Changing a minibinder against a Wuchereria bancrofti Inhibitor of Apoptosis domain-containing protein

The target was an Inhibitor of Apoptosis domain-containing protein, or possibly one domain of it, from the filarial worm Wuchereria bancrofti. Its site was largely helical, with hydrophobic side chains set among charged ones.

Target sequence: MLITLLIAFYLRFYGLFHSVEKLKRYHKDYQNMAAIVDLLNWDAYTEHIFCSNRLKSFTKNAWPHQQSVNLSPEKMAKAGFFFDPDDDNIDGVSCPFCLKSLTGWEDSDDPLVEHAKRKDICYFARLDKDEKEWTVEDFLRLLAQRRASMMV

The starting binder had 89 residues in three helices: GGKKKMTEEFKEFLAEFLEELEKAVDRILSEEPEGEKDKEQYAQVLELLEMIRSGVVSKLSGYSDEEVKEKVENKVKSLIDRVKKALSQ

Computed backbone of the complex, before any changes:
């Protein structure tokens, strides 16, 4: 099931890479990450680990800053956030890796800079690496941080 | 009777998966822990590897290739032991 969706994603991006070697490496790393996910029997709450799902949280809902250059859904998702509002925090977002919640966004903010400002910098923000380039090491470190954050 | 035999392609995938997992552990352990936060992350890597070992046992239980299954599980177990040793330093 997950592997079938990953194969469809792979075929969709084939034309964008223009390099068989880059596509082979991406496919291999993605298969290994998918295998880890399958072996861990992860629940639906882990969906925000992947950027496309974080993006949907903004585009499918009433994100107040849809038209912002700096706070667009694409930039927020790429910075590691998903839309997570409540009654008091209508522009609240959260990170699935460090569990940090941020609100009160201004148009001049840079989402990734705000993500990295904490004393204990989130590994996602430190890594600053496109998801398609993640290795098994990167993925394990991200998951380990999430598990550690859930214990605090 | 009721178990499947692994294809050569699946065996090759398992070997490559273990190799990449080992490379990941090597790189994670090559950086000395710099405090309690780093040790906590090592502890969570250890728990992830324990879950992977358990998942390997479960996912491979339907296959008849007992020698391969044992090698795969023993490899994950050896990675677990390396992380445990690093935590005890």
């Amino acid at each position: 099931m997950l592997i079938t969706l990953l194969i469809a994603f792979y075929l969709r991006f084939y034309g964008l890479f223009h390099s068989v070697e880059k596509l082979k490496r991406y496919h291999k790393d993605y298969q290994n990450m998918a295998a880890i996910v399958d072996l861990l029997n992860w629940d639906a709450y882990t969906e925000h680990i992947f950027c496309s799902n974080r993006l949907k949280s903004f585009t499918k809902n009433a994100w107040p800053h849809q038209q912002s250059v700096n706070l667009s859904p694409e930039k927020m998702a790429k910075a590691g956030f998903f839309f997570d509002p409540d009654d008091d925090n209508i522009d609240g977002v959260s990170c699935p890796f460090c569990l940090k919640s941020l609100t009160g966004w201004e148009d001049s903010d840079d989402p990734l800079v705000e993500h990295a400002k904490r004393k204990d910098i989130c590994y996602f923000a430190r890594l600053d690496k496109d998801e398609k380039e993640w290795t098994v090491e990167d993925f394990l470190r991200l998951l380990a941080q999430r598990r550690a954050s859930m214990m605090v | 009777g009721g178990k499947k035999k692994m294809t050569e392609e699946f065996k090759e995938f398992l070997a490559e998966f273990l190799e990449e997992l080992e490379k990941a552990v090597d790189r994670i352990l090559s950086e000395e822990p710099e405090g309690e936060k780093d040790k906590e992350q090592y502890a969570q890597v250890l728990e992830l590897l324990e879950m992977i070992r358990s998942g390997v046992v479960s996912k491979l239980s339907g296959y008849s290739d007992e020698e391969v299954k044992e090698k795969v599980e023993n490899k994950v177990k050896s990675l677990i032991d390396r992380v445990k040793k690093a935590l005890s330093q």

All structures and binding effects here were computed estimates that experiments would have to confirm. The starting binder, which met the target through its first two helices, was the initial running best.

The Q44→W + E47→W mutant had far lower predicted affinity than the running best. In the binder's second helix, Q44 had rested against target A144, R147 and A148 and hydrogen-bonded to R147, while E47 had formed a salt bridge with that arginine. The mutant could not be placed reliably, perhaps because two bulky rings suited this polar spot poorly.

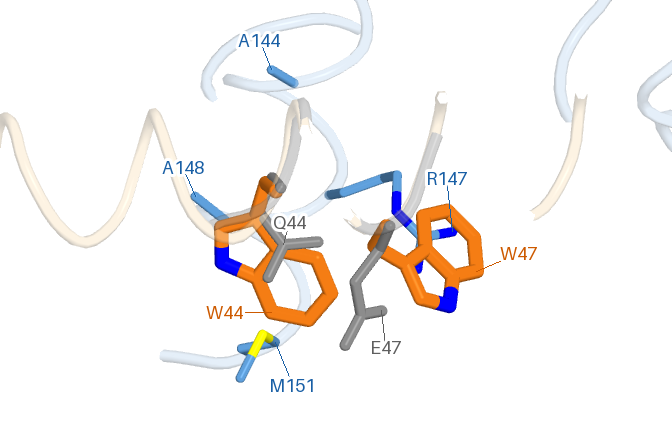
Q44→W + E47→W is laid onto the earlier pose near target A144, R147 and A148, with old side chains gray, new ones orange and target residues blue. Each close-up shows one of several predicted models, with close polar atoms joined by dashes; the text goes by what most predictions agree on, which may be fewer bonds.

With I52→N, the binder was predicted to bind much less strongly. I52, in the second helix, had only grazed target I36, L39 and L40, yet no dependable pose remained. An amide may have been unwelcome beside that greasy patch, or may have unsettled the binder's own packing.

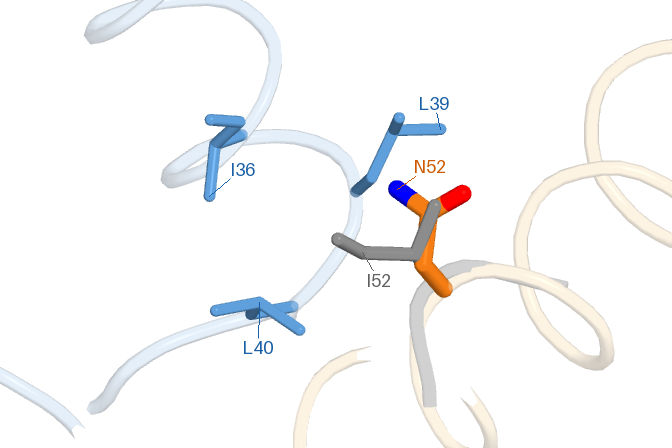
I52→N is laid onto the earlier pose near target I36, L39 and L40.

The computed effect of E40→L + E47→V was strongly negative. Binder E40, early in the second helix, had just brushed target A148 and M151, and valine could not replace E47's salt bridge to target R147. With no trustworthy pose, the two changes could not be judged separately.

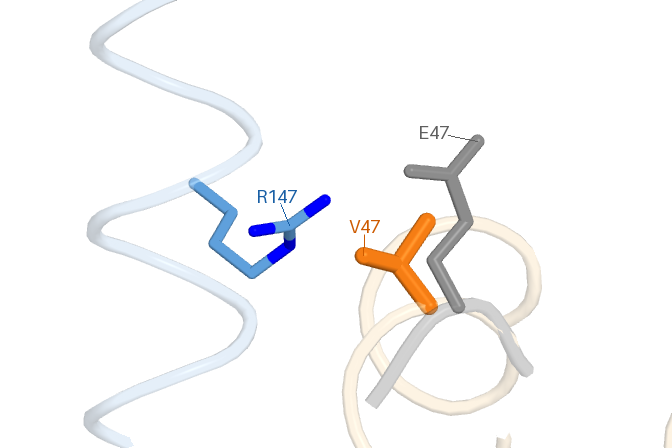
E47→V is laid onto the earlier pose beside target R147.

Seemingly, the E20→Y + E40→Q mutant had lower predicted affinity. Tyrosine removed a like-charge pairing between the binder's first helix and target D29, and packed against target D29, N32, I36 and V136. However, Q40 made no lasting contact, binder F17 lost target N32, and binder K37 came near the like charge of target R126. Those costs may have outweighed the new packing.

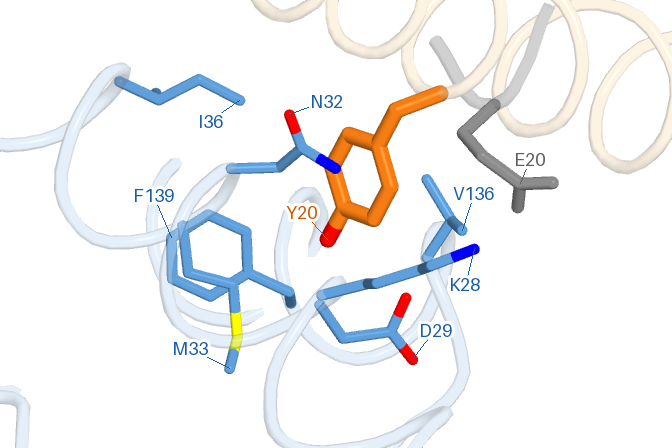
E20→Y is shown with target D29, N32, I36 and V136.

Given I28→Q + Q44→I, the binder was expected to bind far more weakly, and its position became uncertain. I28, in the first helix, had lain against target E137 and R141, whose side chains have nonpolar stems. The pair made that contact polar and removed the amide that bonded to target R147.

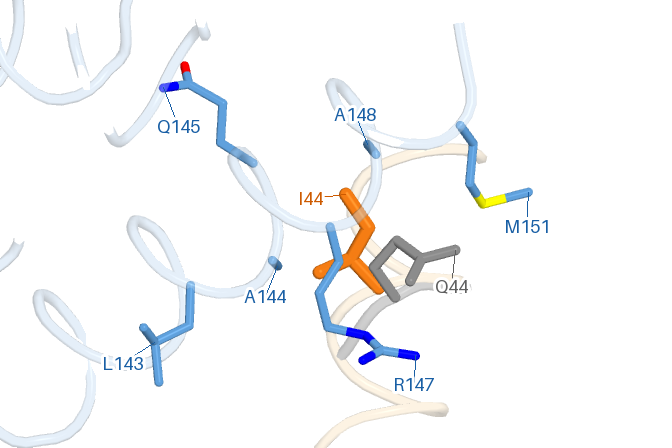
Q44→I is laid onto the earlier pose near target A144, R147 and A148.

The modelled effect of I28→V + Q44→D was strongly negative, with no convincing pose. Valine kept position 28 hydrophobic, and aspartate could in principle pair with target R147. Both were shorter than the originals, so reach may have mattered as well as chemistry.

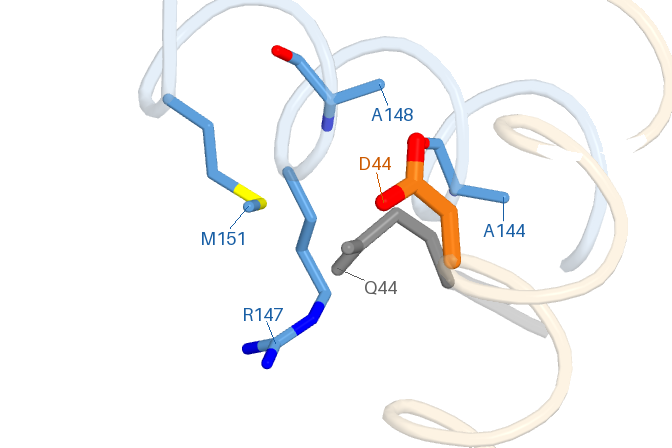
Q44→D is laid onto the earlier pose near target A144, R147 and A148.

The F17→I + I28→S mutant's predicted affinity was much lower, and it found no settled position. F17's ring, in the first helix, had covered target N32, A35, I36 and L39. Shrinking it while putting a small polar residue beside target E137 and R141 probably cost too much hydrophobic surface.

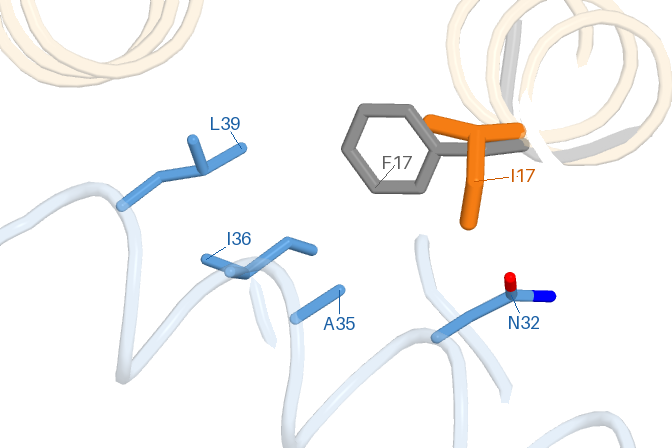
F17→I is laid onto the earlier pose near target N32, A35, I36 and L39.

With E16→Q + F17→Q, the binder was predicted to hold the target far less tightly, again without a reliable pose. Binder E16 had scarcely reached target K28, so replacing F17's well-packed ring with an amide was the likelier cause, though this was not tested alone.

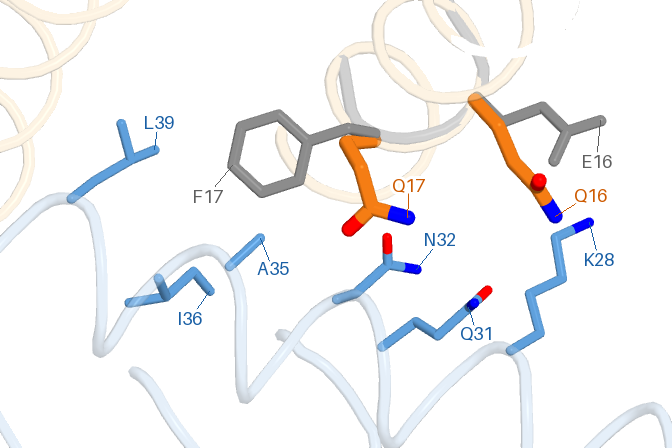
E16→Q + F17→Q is laid onto the earlier pose near target K28, N32, A35, I36 and L39.

The computed effect of E20→D + L48→Y was strongly negative, leaving the pose unresolved. Aspartate retained the negative charge near target D29. L48, in the second helix, had nestled among target L40, L143, A144 and R147, where a larger ring bearing a hydroxyl may not have fitted.

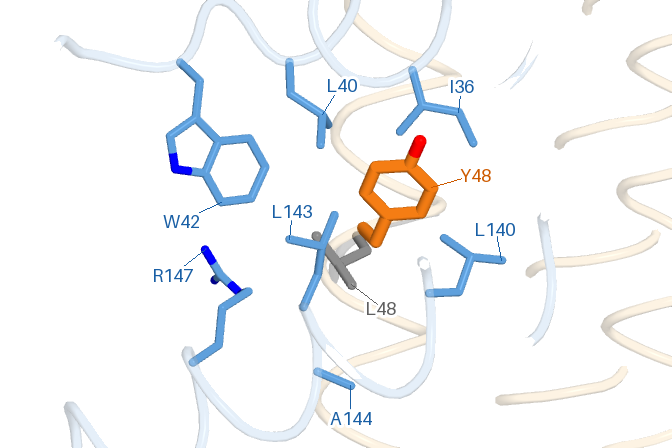
L48→Y is laid onto the earlier pose near target L40, L143, A144 and R147.

The E40→L + Q41→I mutant had higher predicted affinity and became the running best. Binder Q41 had only skimmed target A144 and Q145, whereas I41 packed on A144; binder L40 lightly touched target A148, M151 and V152. The pose shifted: binder Q44 gained target M151 and binder L48 gained target L140, while binder F17 left target N32, I36 and L39. Nonpolar side chains plausibly suited this alanine-rich face, though neither change could be credited alone. E40→L had earlier fared badly alongside E47→V, so its partner evidently mattered.

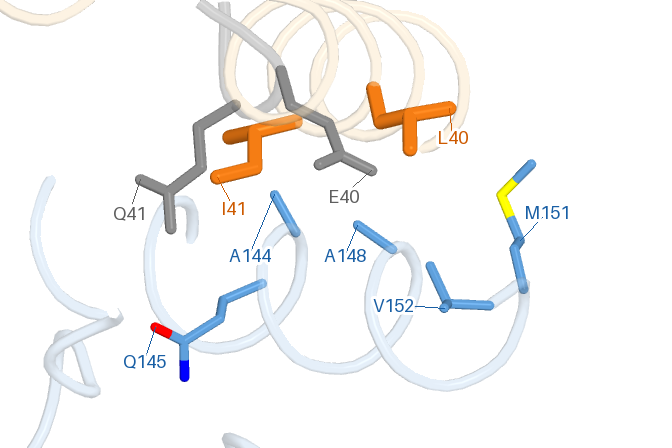
E40→L + Q41→I is shown with target A144, Q145, A148, M151 and V152.

With Q44→H, the new running best was predicted to bind much less strongly. Histidine still packed on target A144, R147, A148 and M151 but lost the hydrogen bond to R147. The pose moved, and a salt bridge from binder E47 to that arginine did not compensate. This single change suggested that glutamine's particular reach and bonding geometry mattered, consistent with the tryptophan, isoleucine and aspartate mutants.

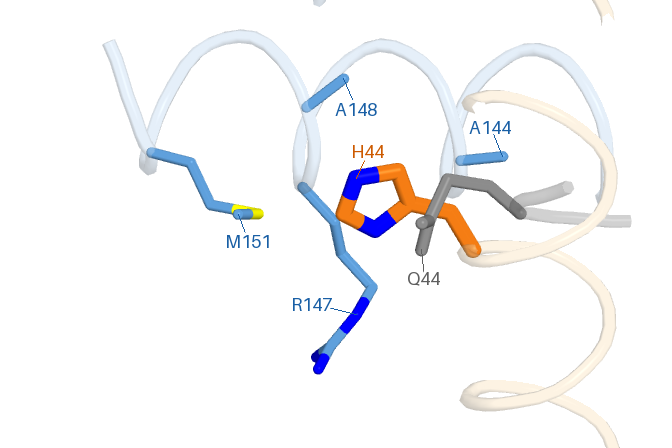
Q44→H is shown with target A144, R147, A148 and M151.

The modelled effect of D81→S was about neutral, and it was not kept. The pose shifted, but neither side chain at this position in the binder's third helix made sustained contact with the target.

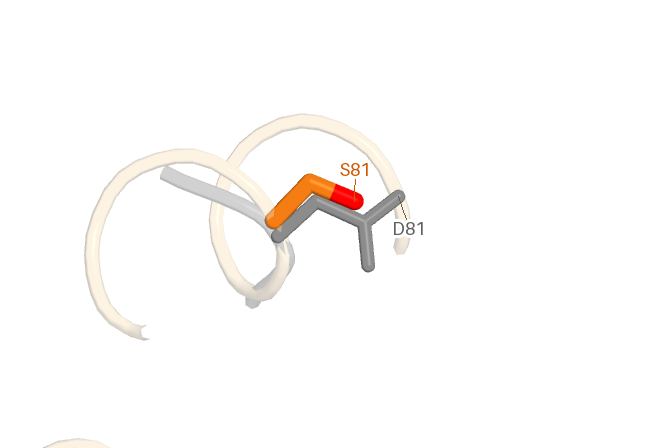
D81→S is shown with the old binder laid onto the new pose and no target residue close enough to draw.

The M51→Q + K59→E mutant had about the same predicted affinity and was set aside. In the running best's second helix, M51 had just grazed target R147 and K59 had no persistent partner. In a shifted pose, Q51 packed on target L39, while E59 packed on target I3 and hydrogen-bonded to target T4. Binder E16 also bonded to target Y10. The contacts did not explain the lack of gain.

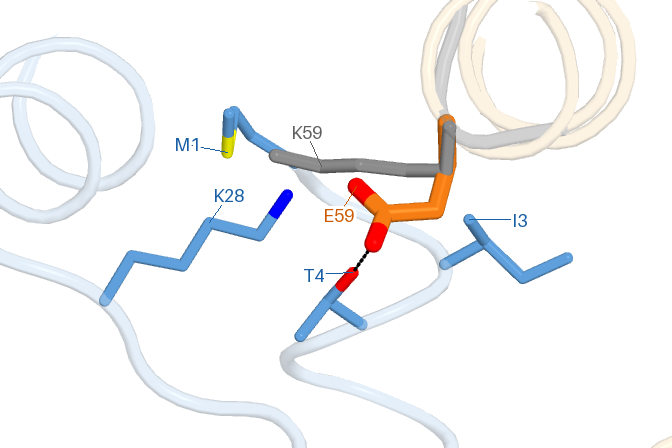
K59→E is shown near target I3 and T4, with the old binder laid onto the new pose.

Given E9→I + E16→L, the binder was expected to bind about as strongly, so the running best stood. In the first helix, I9 packed on target Y26 and D29, where E9 had merely brushed Y26, but L16 lost E16's faint contacts with target Y10 and H18. The pose moved again, and gains and losses may have cancelled.

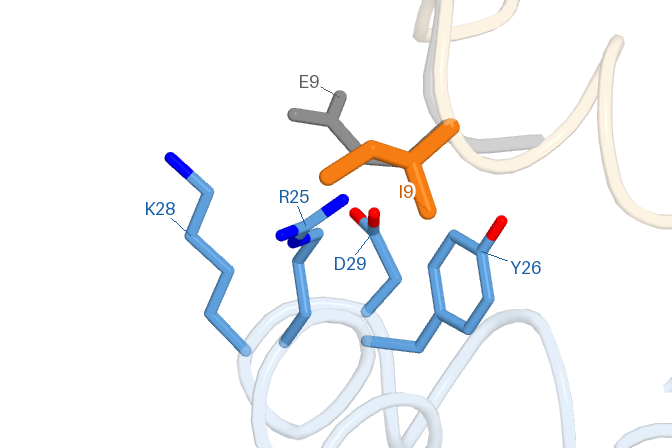
E9→I is shown near target Y26 and D29, with the old binder laid onto the new pose.

The computed effect of Y42→L was positive, and it was carried forward. Neither residue at this second-helix position kept contact with the target, so the interface did not explain the gain. Leucine may have stabilized the helix bearing binder L40, I41 and Q44.

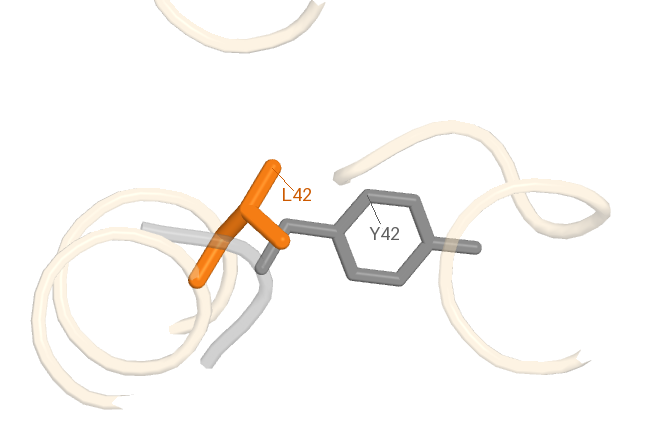
Y42→L is shown with no target residue close enough to draw.

The L18→A mutant's predicted affinity was essentially unchanged, and it was not retained. Neither side chain at this first-helix position engaged the target consistently.

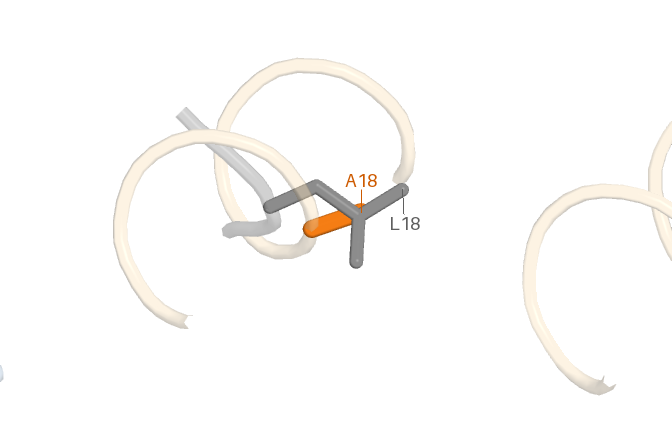
L18→A is shown with no target residue close enough to draw.

The best design overall carried E40→L + Q41→I + Y42→L and was predicted, with a confidently modelled interface, to bind far better than the start: GGKKKMTEEFKEFLAEFLEELEKAVDRILSEEPEGEKDKLILAQVLELLEMIRSGVVSKLSGYSDEEVKEKVENKVKSLIDRVKKALSQ

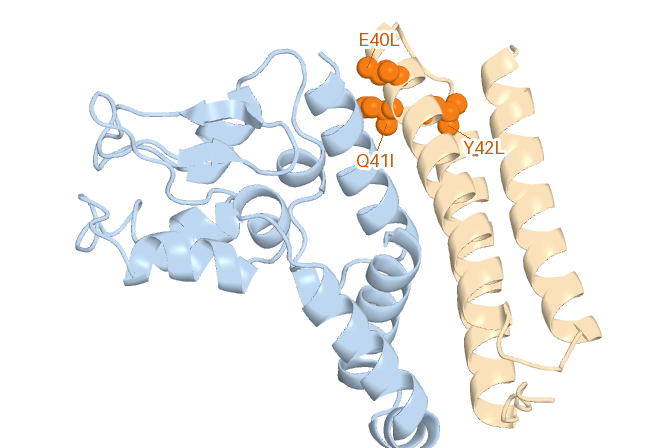
The final complex is shown with the target pale blue, the binder pale orange and side chains that differ from the start as orange spheres.

The predictions favored a binder that lay along the target helix from V136 to M151. At its center they favored glutamine at binder position 44, hydrogen-bonding to target R147, and leucine at 48, against target L140, L143, A144 and R147. Beside these they favored the aliphatic pair at binder 40 and 41, over target A144, Q145, A148 and M151, with leucine at 42 helping, probably indirectly.

Further along, binder A24 and I28 covered target V136, E137, L140 and R141, while binder R27 and E31 formed salt bridges with target E137 and R141, respectively. Binder F13, M51, I52 and V56 met the target's hydrophobic L2, I3, L6, I7 and Y10, although that side of the interface varied with the pose. Most of these positions were never changed alone.

The predictions argued most directly against replacing binder Q44 or making I52 polar. Less certainly, since the changes came in pairs, they argued against shrinking or polarizing binder F17 and I28, putting hydrophobic residues at 47, or enlarging L48. Extra contacts at the edges did not by themselves improve predicted binding.